Mutating a nanobody against a UDP-glucuronosyltransferase

The target was a UDP-glucuronosyltransferase from Apocrita, possibly a single domain of it.

Target sequence: MAIETLPREALLAFYASFAKIAPVKVLMKCSNTTKLPPGLPSNVMTLPWIQQIAVLRHKNTRVFITHGGLMGTQEAFYYGIPMIGIPVFADQIKNVRILVNKNMACMLNPDNINEETVDAALNALLKDPKYR

Starting nanobody, numbered sequentially like the target: QVQLQESGGGLVQPGGSLRLSCAASGSISSFNTVGWYRQPPGKQREWVATIFRSGTISYADSVKGRFAISRDNAKNTVYLQMNDLKPEDTAVYYCNAYRGGVDSWGQGTQVTVSS

Folding the sequences together gives this model.
Amino acid sequence: MAIETLPREALLAFYASFAKIAPVKVLMKCSNTTKLPPGLPSNVMTLPWIQQIAVLRHKNTRVFITHGGLMGTQEAFYYGIPMIGIPVFADQIKNVRILVNKNMACMLNPDNINEETVDAALNALLKDPKYR
Amino acid sequence: QVQLQESGGGLVQPGGSLRLSCAASGSISSFNTVGWYRQPPGKQREWVATIFRSGTISYADSVKGRFAISRDNAKNTVYLQMNDLKPEDTAVYYCNAYRGGVDSWGQGTQVTVSS
Repeated sequence: MAIETLPREALLAFYASFAKIAPVKVLMKCSNTTKLPPGLPSNVMTLPWIQQIAVLRHKNTRVFITHGGLMGTQEAFYYGIPMIGIPVFADQIKNVRILVNKNMACMLNPDNINEETVDAALNALLKDPKYR
Repeated sequence: QVQLQESGGGLVQPGGSLRLSCAASGSISSFNTVGWYRQPPGKQREWVATIFRSGTISYADSVKGRFAISRDNAKNTVYLQMNDLKPEDTAVYYCNAYRGGVDSWGQGTQVTVSS
């Protein structure tokens, strides 16, 4: 799922939460930045393509935000990177639930993305020791 | 429907300061965002600064460090403090509030930075 296809309210919630975690940097895949609402925080960098395995392997990577596809979640799990899962389809929901039960993910319902739910997920993964 | 009214624009020399105000006819605390845009002469409207509902703030790169956005929820007012003004900052400045798929805009206030 391309992040620029999320509803404007959801994107704005992510913007606000990303701004709050500065100086933590956010790398966001976006092929068409003209579709993004204004307000992108300065700690967020967009790229049309990201070398995902190289990023997940990097010692400074702390959180992976994903829809819950099997390959991406297995890669992040292998490198010990906790995840925020935003599942849309049934197999993604199942994948993310397994990771939640293993203390490797927080689930965000796509229908309930707001500043409060994004903040809670980010703060949990960045601060709670149970996710390491 | 919220009504927005800007004030505080004017003529200022480079390096000077102005403070813009945006009075809202109703509560601004419920909006997903409130913020400022500007339209330079002959150009498209561009984003300047945003306050998200929780109070988190974001700025366009061109104004970062020089402009400060704030709000007073009790007065239903949004402010833009503009310091170290440059000729490139010359524009009509618009207040904006966004909620539930609907943007509300003020009428605009002219800011001119000129020797």

All structures and binding changes here were computed, not observed in experiments.

The first round tested Gly100Asn in the nanobody's CDR3, where the glycine only grazed target Glu9. The variant was predicted to bind about as strongly as the starting design, which remained the template. Asparagine made equally little contact with Glu9, so its amide apparently found nothing useful to do.

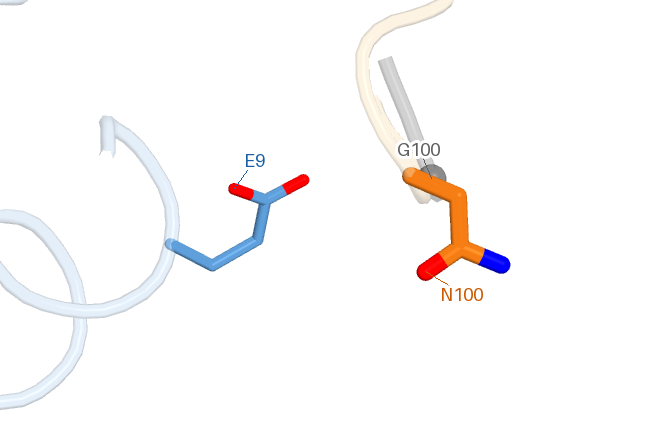
Gly100Asn near target Glu9, with the old side chain gray, the new one orange and target residues blue. In every panel, a dashed line is a polar contact in that particular model; the text follows the consensus of the predictions, so the two can differ.

Next came Ser58Thr in CDR2, where the serine hydrogen-bonded to the backbone of Gly39 in a target loop. The variant was predicted to gain affinity and became the template. Threonine kept that bond and also packed against target Pro41. Its extra methyl group probably supplied nonpolar contact that serine could not.

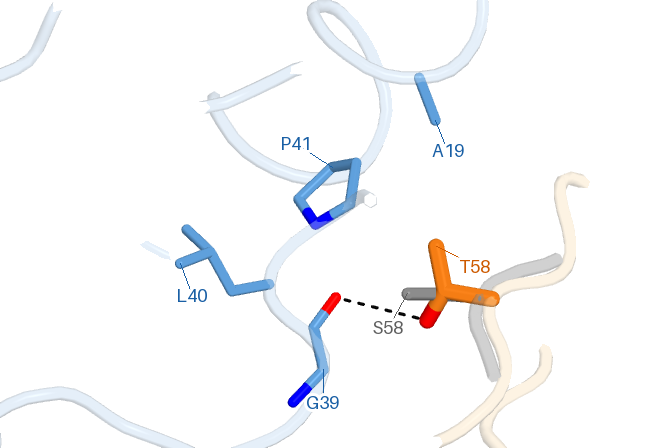
Ser58Thr with target Ala19, Gly39, Leu40 and Pro41.

In this template, CDR2 residue Thr56 rested against Lys20 on a target helix, and the next round made Thr56Pro. Predicted recognition of the target improved, and the proline joined Thr58 in the template. It packed against Ala16 as well as Lys20. Threonine had also reached Ala16 in the starting model, so the benefit may have come less from that contact than from the ring holding CDR2 in a suitable shape.

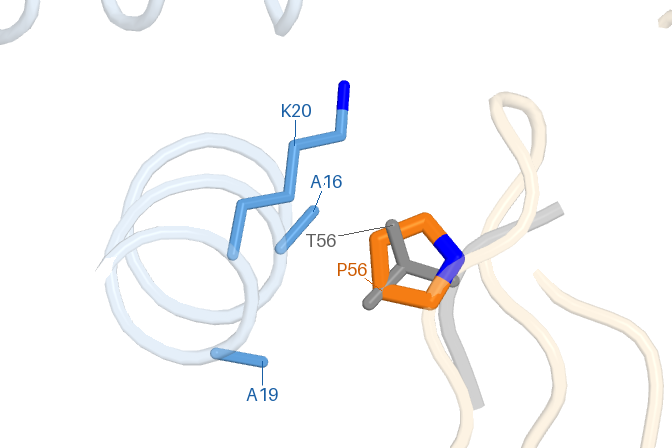
Thr56Pro with target Ala16, Ala19 and Lys20.

Phe52Glu replaced a CDR2 ring that lay against target Leu12, Tyr15 and Ala16. Modelled binding was far weaker than with the template, and phenylalanine stayed. The variant could not be placed reliably on the target, leaving no contacts to interpret. A carboxylate would probably be costly to bury against this largely nonpolar helix face.

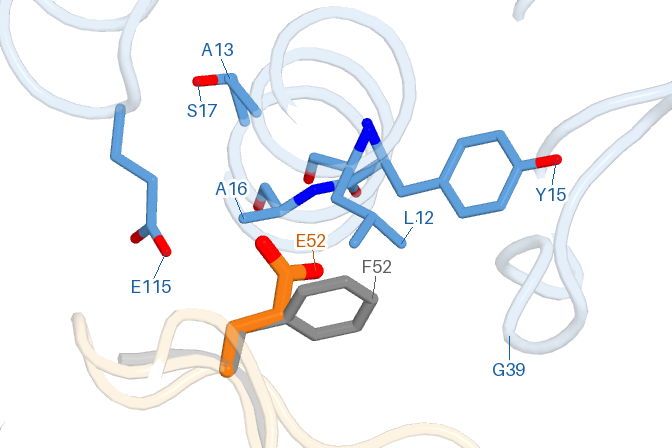
Phe52Glu laid onto the earlier design's pose, with target residues including Leu12, Tyr15 and Ala16.

Thr58Val exchanged a hydroxyl for a methyl group in the nanobody residue that bonded to the backbone of target Gly39 and touched Pro41. The variant was expected to keep roughly the template's affinity, and threonine was retained. Valine lacked the hydrogen bond but packed against Gly39 and Pro41. This suggested that the small branched shape shared by threonine and valine mattered more than the hydroxyl.

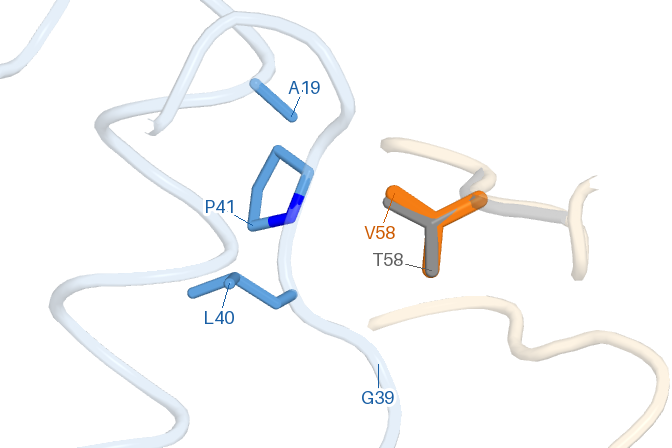
Thr58Val with target Ala19, Gly39, Leu40 and Pro41.

The following round tried Ser54Ile in CDR2. The serine hydrogen-bonded to target Lys20 and Glu115, with an additional backbone bond to Glu115. Predicted recognition deteriorated, and the mutation was dropped. Isoleucine kept the backbone bond and leaned on Glu115, but had no hydroxyl for the side-chain bonds. Between these charged residues, nonpolar contact seemed a poor substitute for polar pairing.

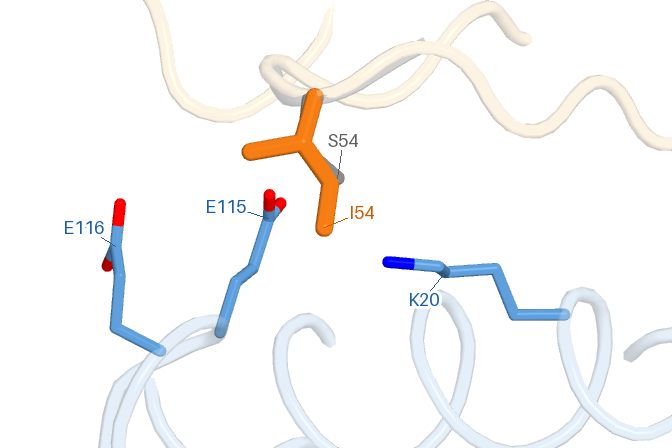
Ser54Ile with target Lys20, Glu115 and Glu116.

Phe52Leu put an aliphatic side chain in place of the nanobody's ring on target Leu12, Tyr15 and Ala16. Computed binding was much weaker than the template's, so phenylalanine was kept. Leucine touched the same residues, but neighboring nanobody Arg53 lost its backbone hydrogen bond to target Glu115. Hydrophobicity alone appeared insufficient: the broad, flat ring may both cover the patch and position the rest of CDR2.

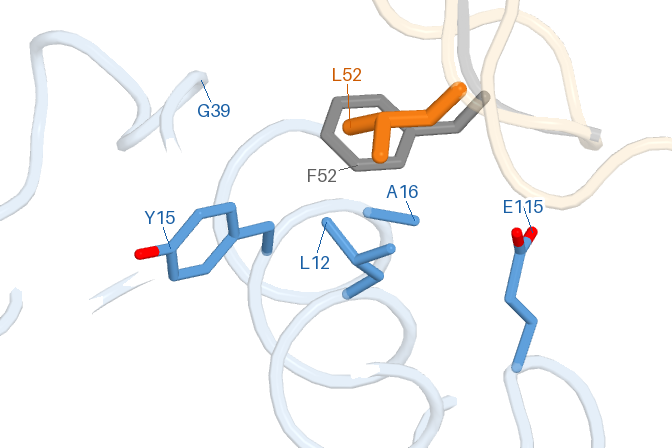
Phe52Leu with target Leu12, Tyr15, Ala16, Gly39 and Glu115.

In CDR3, Gly101Pro altered a residue whose backbone hydrogen-bonded to target Glu9. The variant was predicted to retain about the same affinity, and the template was left as it was. Proline, which has no backbone NH to donate, lost the bond and merely brushed Glu9. Either that bond contributed little or a stiffer loop made up for it.

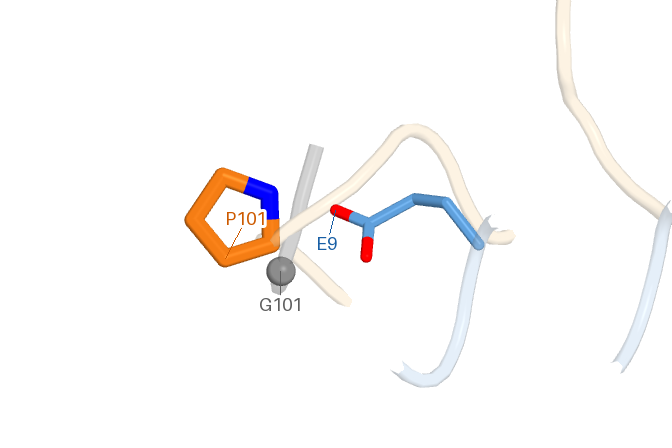
Gly101Pro near target Glu9.

Tyr98Phe removed the hydroxyl from a CDR3 residue that packed against target Arg8, Glu9 and Leu12 and hydrogen-bonded to Glu9. Modelled recognition continued essentially unaltered, and tyrosine stayed. Phenylalanine preserved the packing without the hydrogen bond, which suggested that the ring did most of the work.

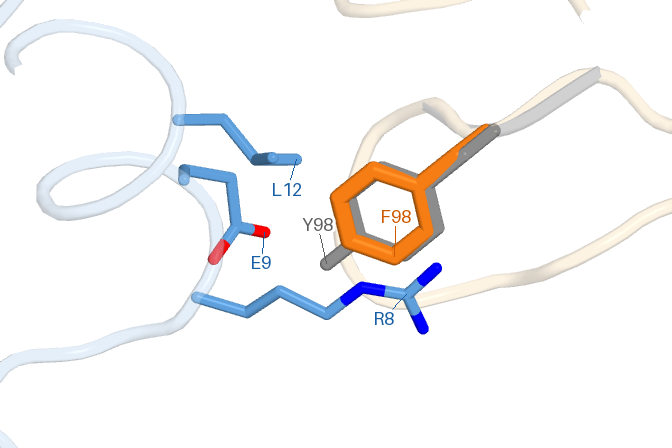
Tyr98Phe with target Arg8, Glu9 and Leu12.

Tyr98Leu then replaced that same ring, seated on target Arg8, Glu9 and Leu12, with a smaller branched group. Binding was predicted to be weaker than in the template, and the mutation was set aside. Leucine packed only against Arg8. Elsewhere in the nanobody, Asn32 came to touch Glu9 and the Gly100 backbone bonded to it, but these gains apparently could not replace the ring's coverage of the helix.

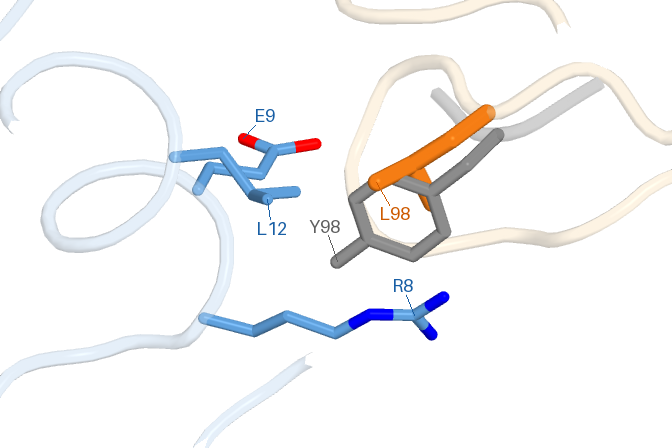
Tyr98Leu with target Arg8, Glu9 and Leu12.

Arg53Ile changed the CDR2 residue that formed a salt bridge with target Glu116 and a backbone hydrogen bond to Glu115. The variant was predicted to lose a great deal of affinity, and arginine was retained. Isoleucine hardly reached Glu115, the salt bridge was gone, and nanobody Ser54 also lost its backbone bond to Glu115. The long, positive side chain probably anchored this stretch of the loop to the acidic pair.

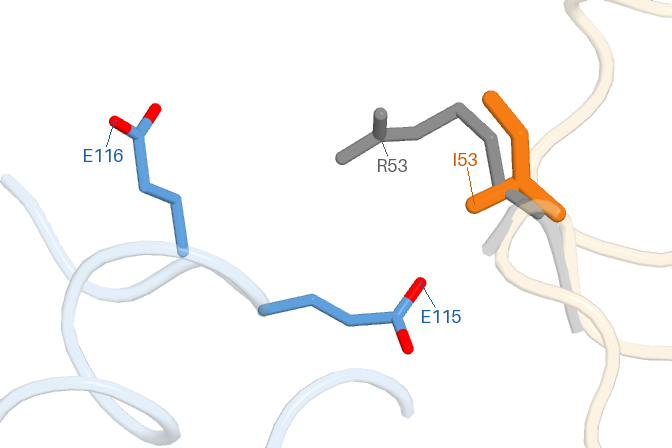
Arg53Ile with target Glu115 and Glu116.

Tyr98Glu introduced a negative charge where the nanobody's tyrosine lay across target Arg8, Glu9 and Leu12. Predicted recognition deteriorated sharply, and the template was unchanged. Glutamate made only glancing contact with Arg8 and Leu12. Although the nanobody's Gly101 gained a backbone bond to Arg8, its Thr33 left Leu12, and its Arg53 lost the links to Glu115 and Glu116. Loss of the ring, perhaps with repulsion from Glu9, seemed to unsettle the wider interface.

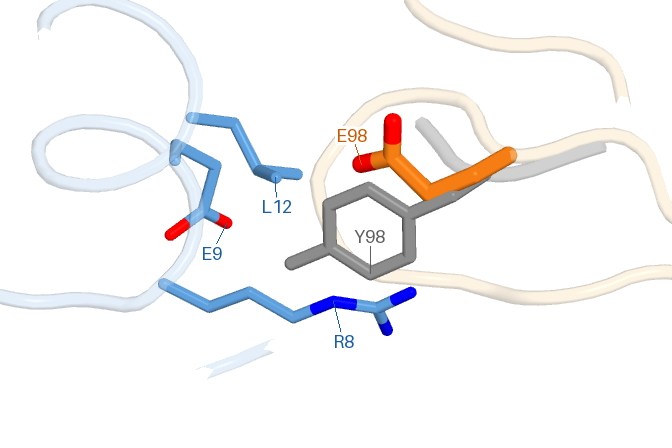
Tyr98Glu with target Arg8, Glu9 and Leu12.

Back in CDR2, Pro56Leu replaced the proline that sat against target Ala16 and Lys20. Modelled binding was far weaker than with the template, so proline stayed. No dependable binding arrangement emerged, and contacts could not explain the result. Leucine may have been too bulky so close to the helix, besides removing proline's restraint on the backbone.

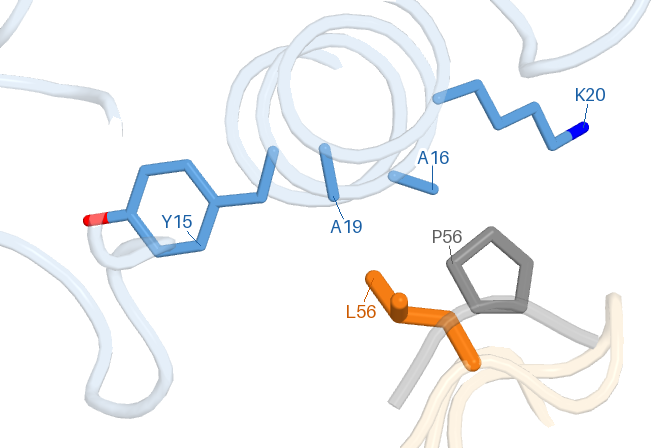
Pro56Leu with target Tyr15, Ala16, Ala19 and Lys20.

Pro56Gln put a flexible polar side chain at the same nanobody position, facing target Ala16 and Lys20. The variant was expected to lose affinity and was not carried forward. Glutamine still packed against those residues, but nanobody Ser54 lost its hydrogen bond to Lys20. This fitted the idea that proline helped hold its neighbors in place.

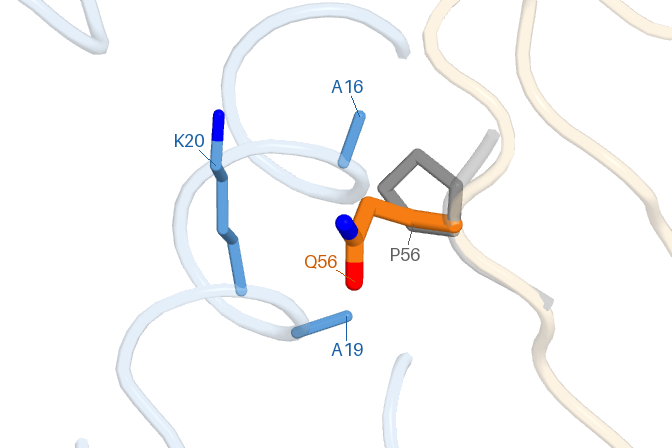
Pro56Gln with target Ala16, Ala19 and Lys20.

Phe52Ser swapped the nanobody's ring on target Leu12, Tyr15 and Ala16 for a small polar group. Computed recognition fell steeply, and the mutation was discarded. The position of this variant on the target was too uncertain to read contacts from. Serine probably left the patch uncovered, and together with glutamate and leucine it pointed to a need for a large aromatic side chain.

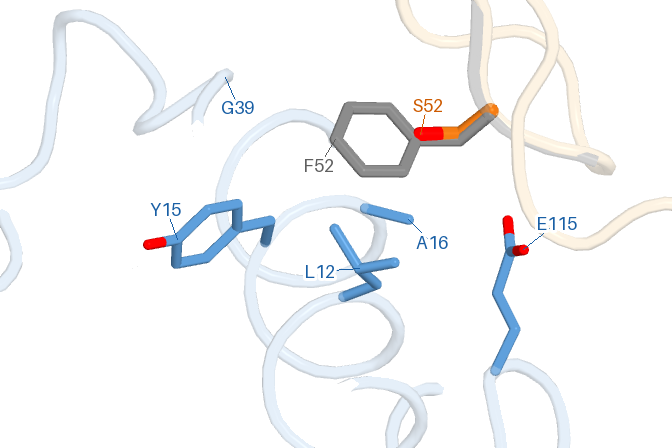
Phe52Ser with target Leu12, Tyr15, Ala16, Gly39 and Glu115.

The best design carried Ser58Thr and Thr56Pro. Its interface was modelled with confidence, and its predicted binding was far better than that of the starting nanobody.

Final sequence: QVQLQESGGGLVQPGGSLRLSCAASGSISSFNTVGWYRQPPGKQREWVATIFRSGPITYADSVKGRFAISRDNAKNTVYLQMNDLKPEDTAVYYCNAYRGGVDSWGQGTQVTVSS

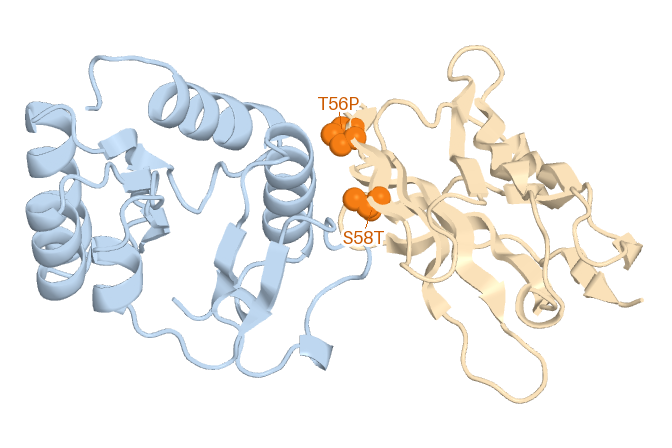
The final complex, with the target pale blue, the nanobody pale orange and the side chains that differ from the start as orange spheres.

For this target, the predictions favored aromatic rings on the helix face around Leu12: phenylalanine at nanobody position 52, and tyrosine or phenylalanine at 98. Toward the target's charged Lys20, Glu115 and Glu116, they favored arginine at 53 and a small hydrogen-bonding serine at 54. Proline suited position 56, and a small branched threonine or valine suited 58, beside target Pro41. Positions 100 and 101 tolerated the mutations tried without benefiting. The nanobody's Thr33, Tyr37, Trp47, Lys64 and Asp103 also contacted the target, but their importance went untested.

The predictions argued against smaller or acidic replacements for either ring, even hydrophobic leucine, against isoleucine in place of the polar residues at 53 and 54, and against longer side chains at 56.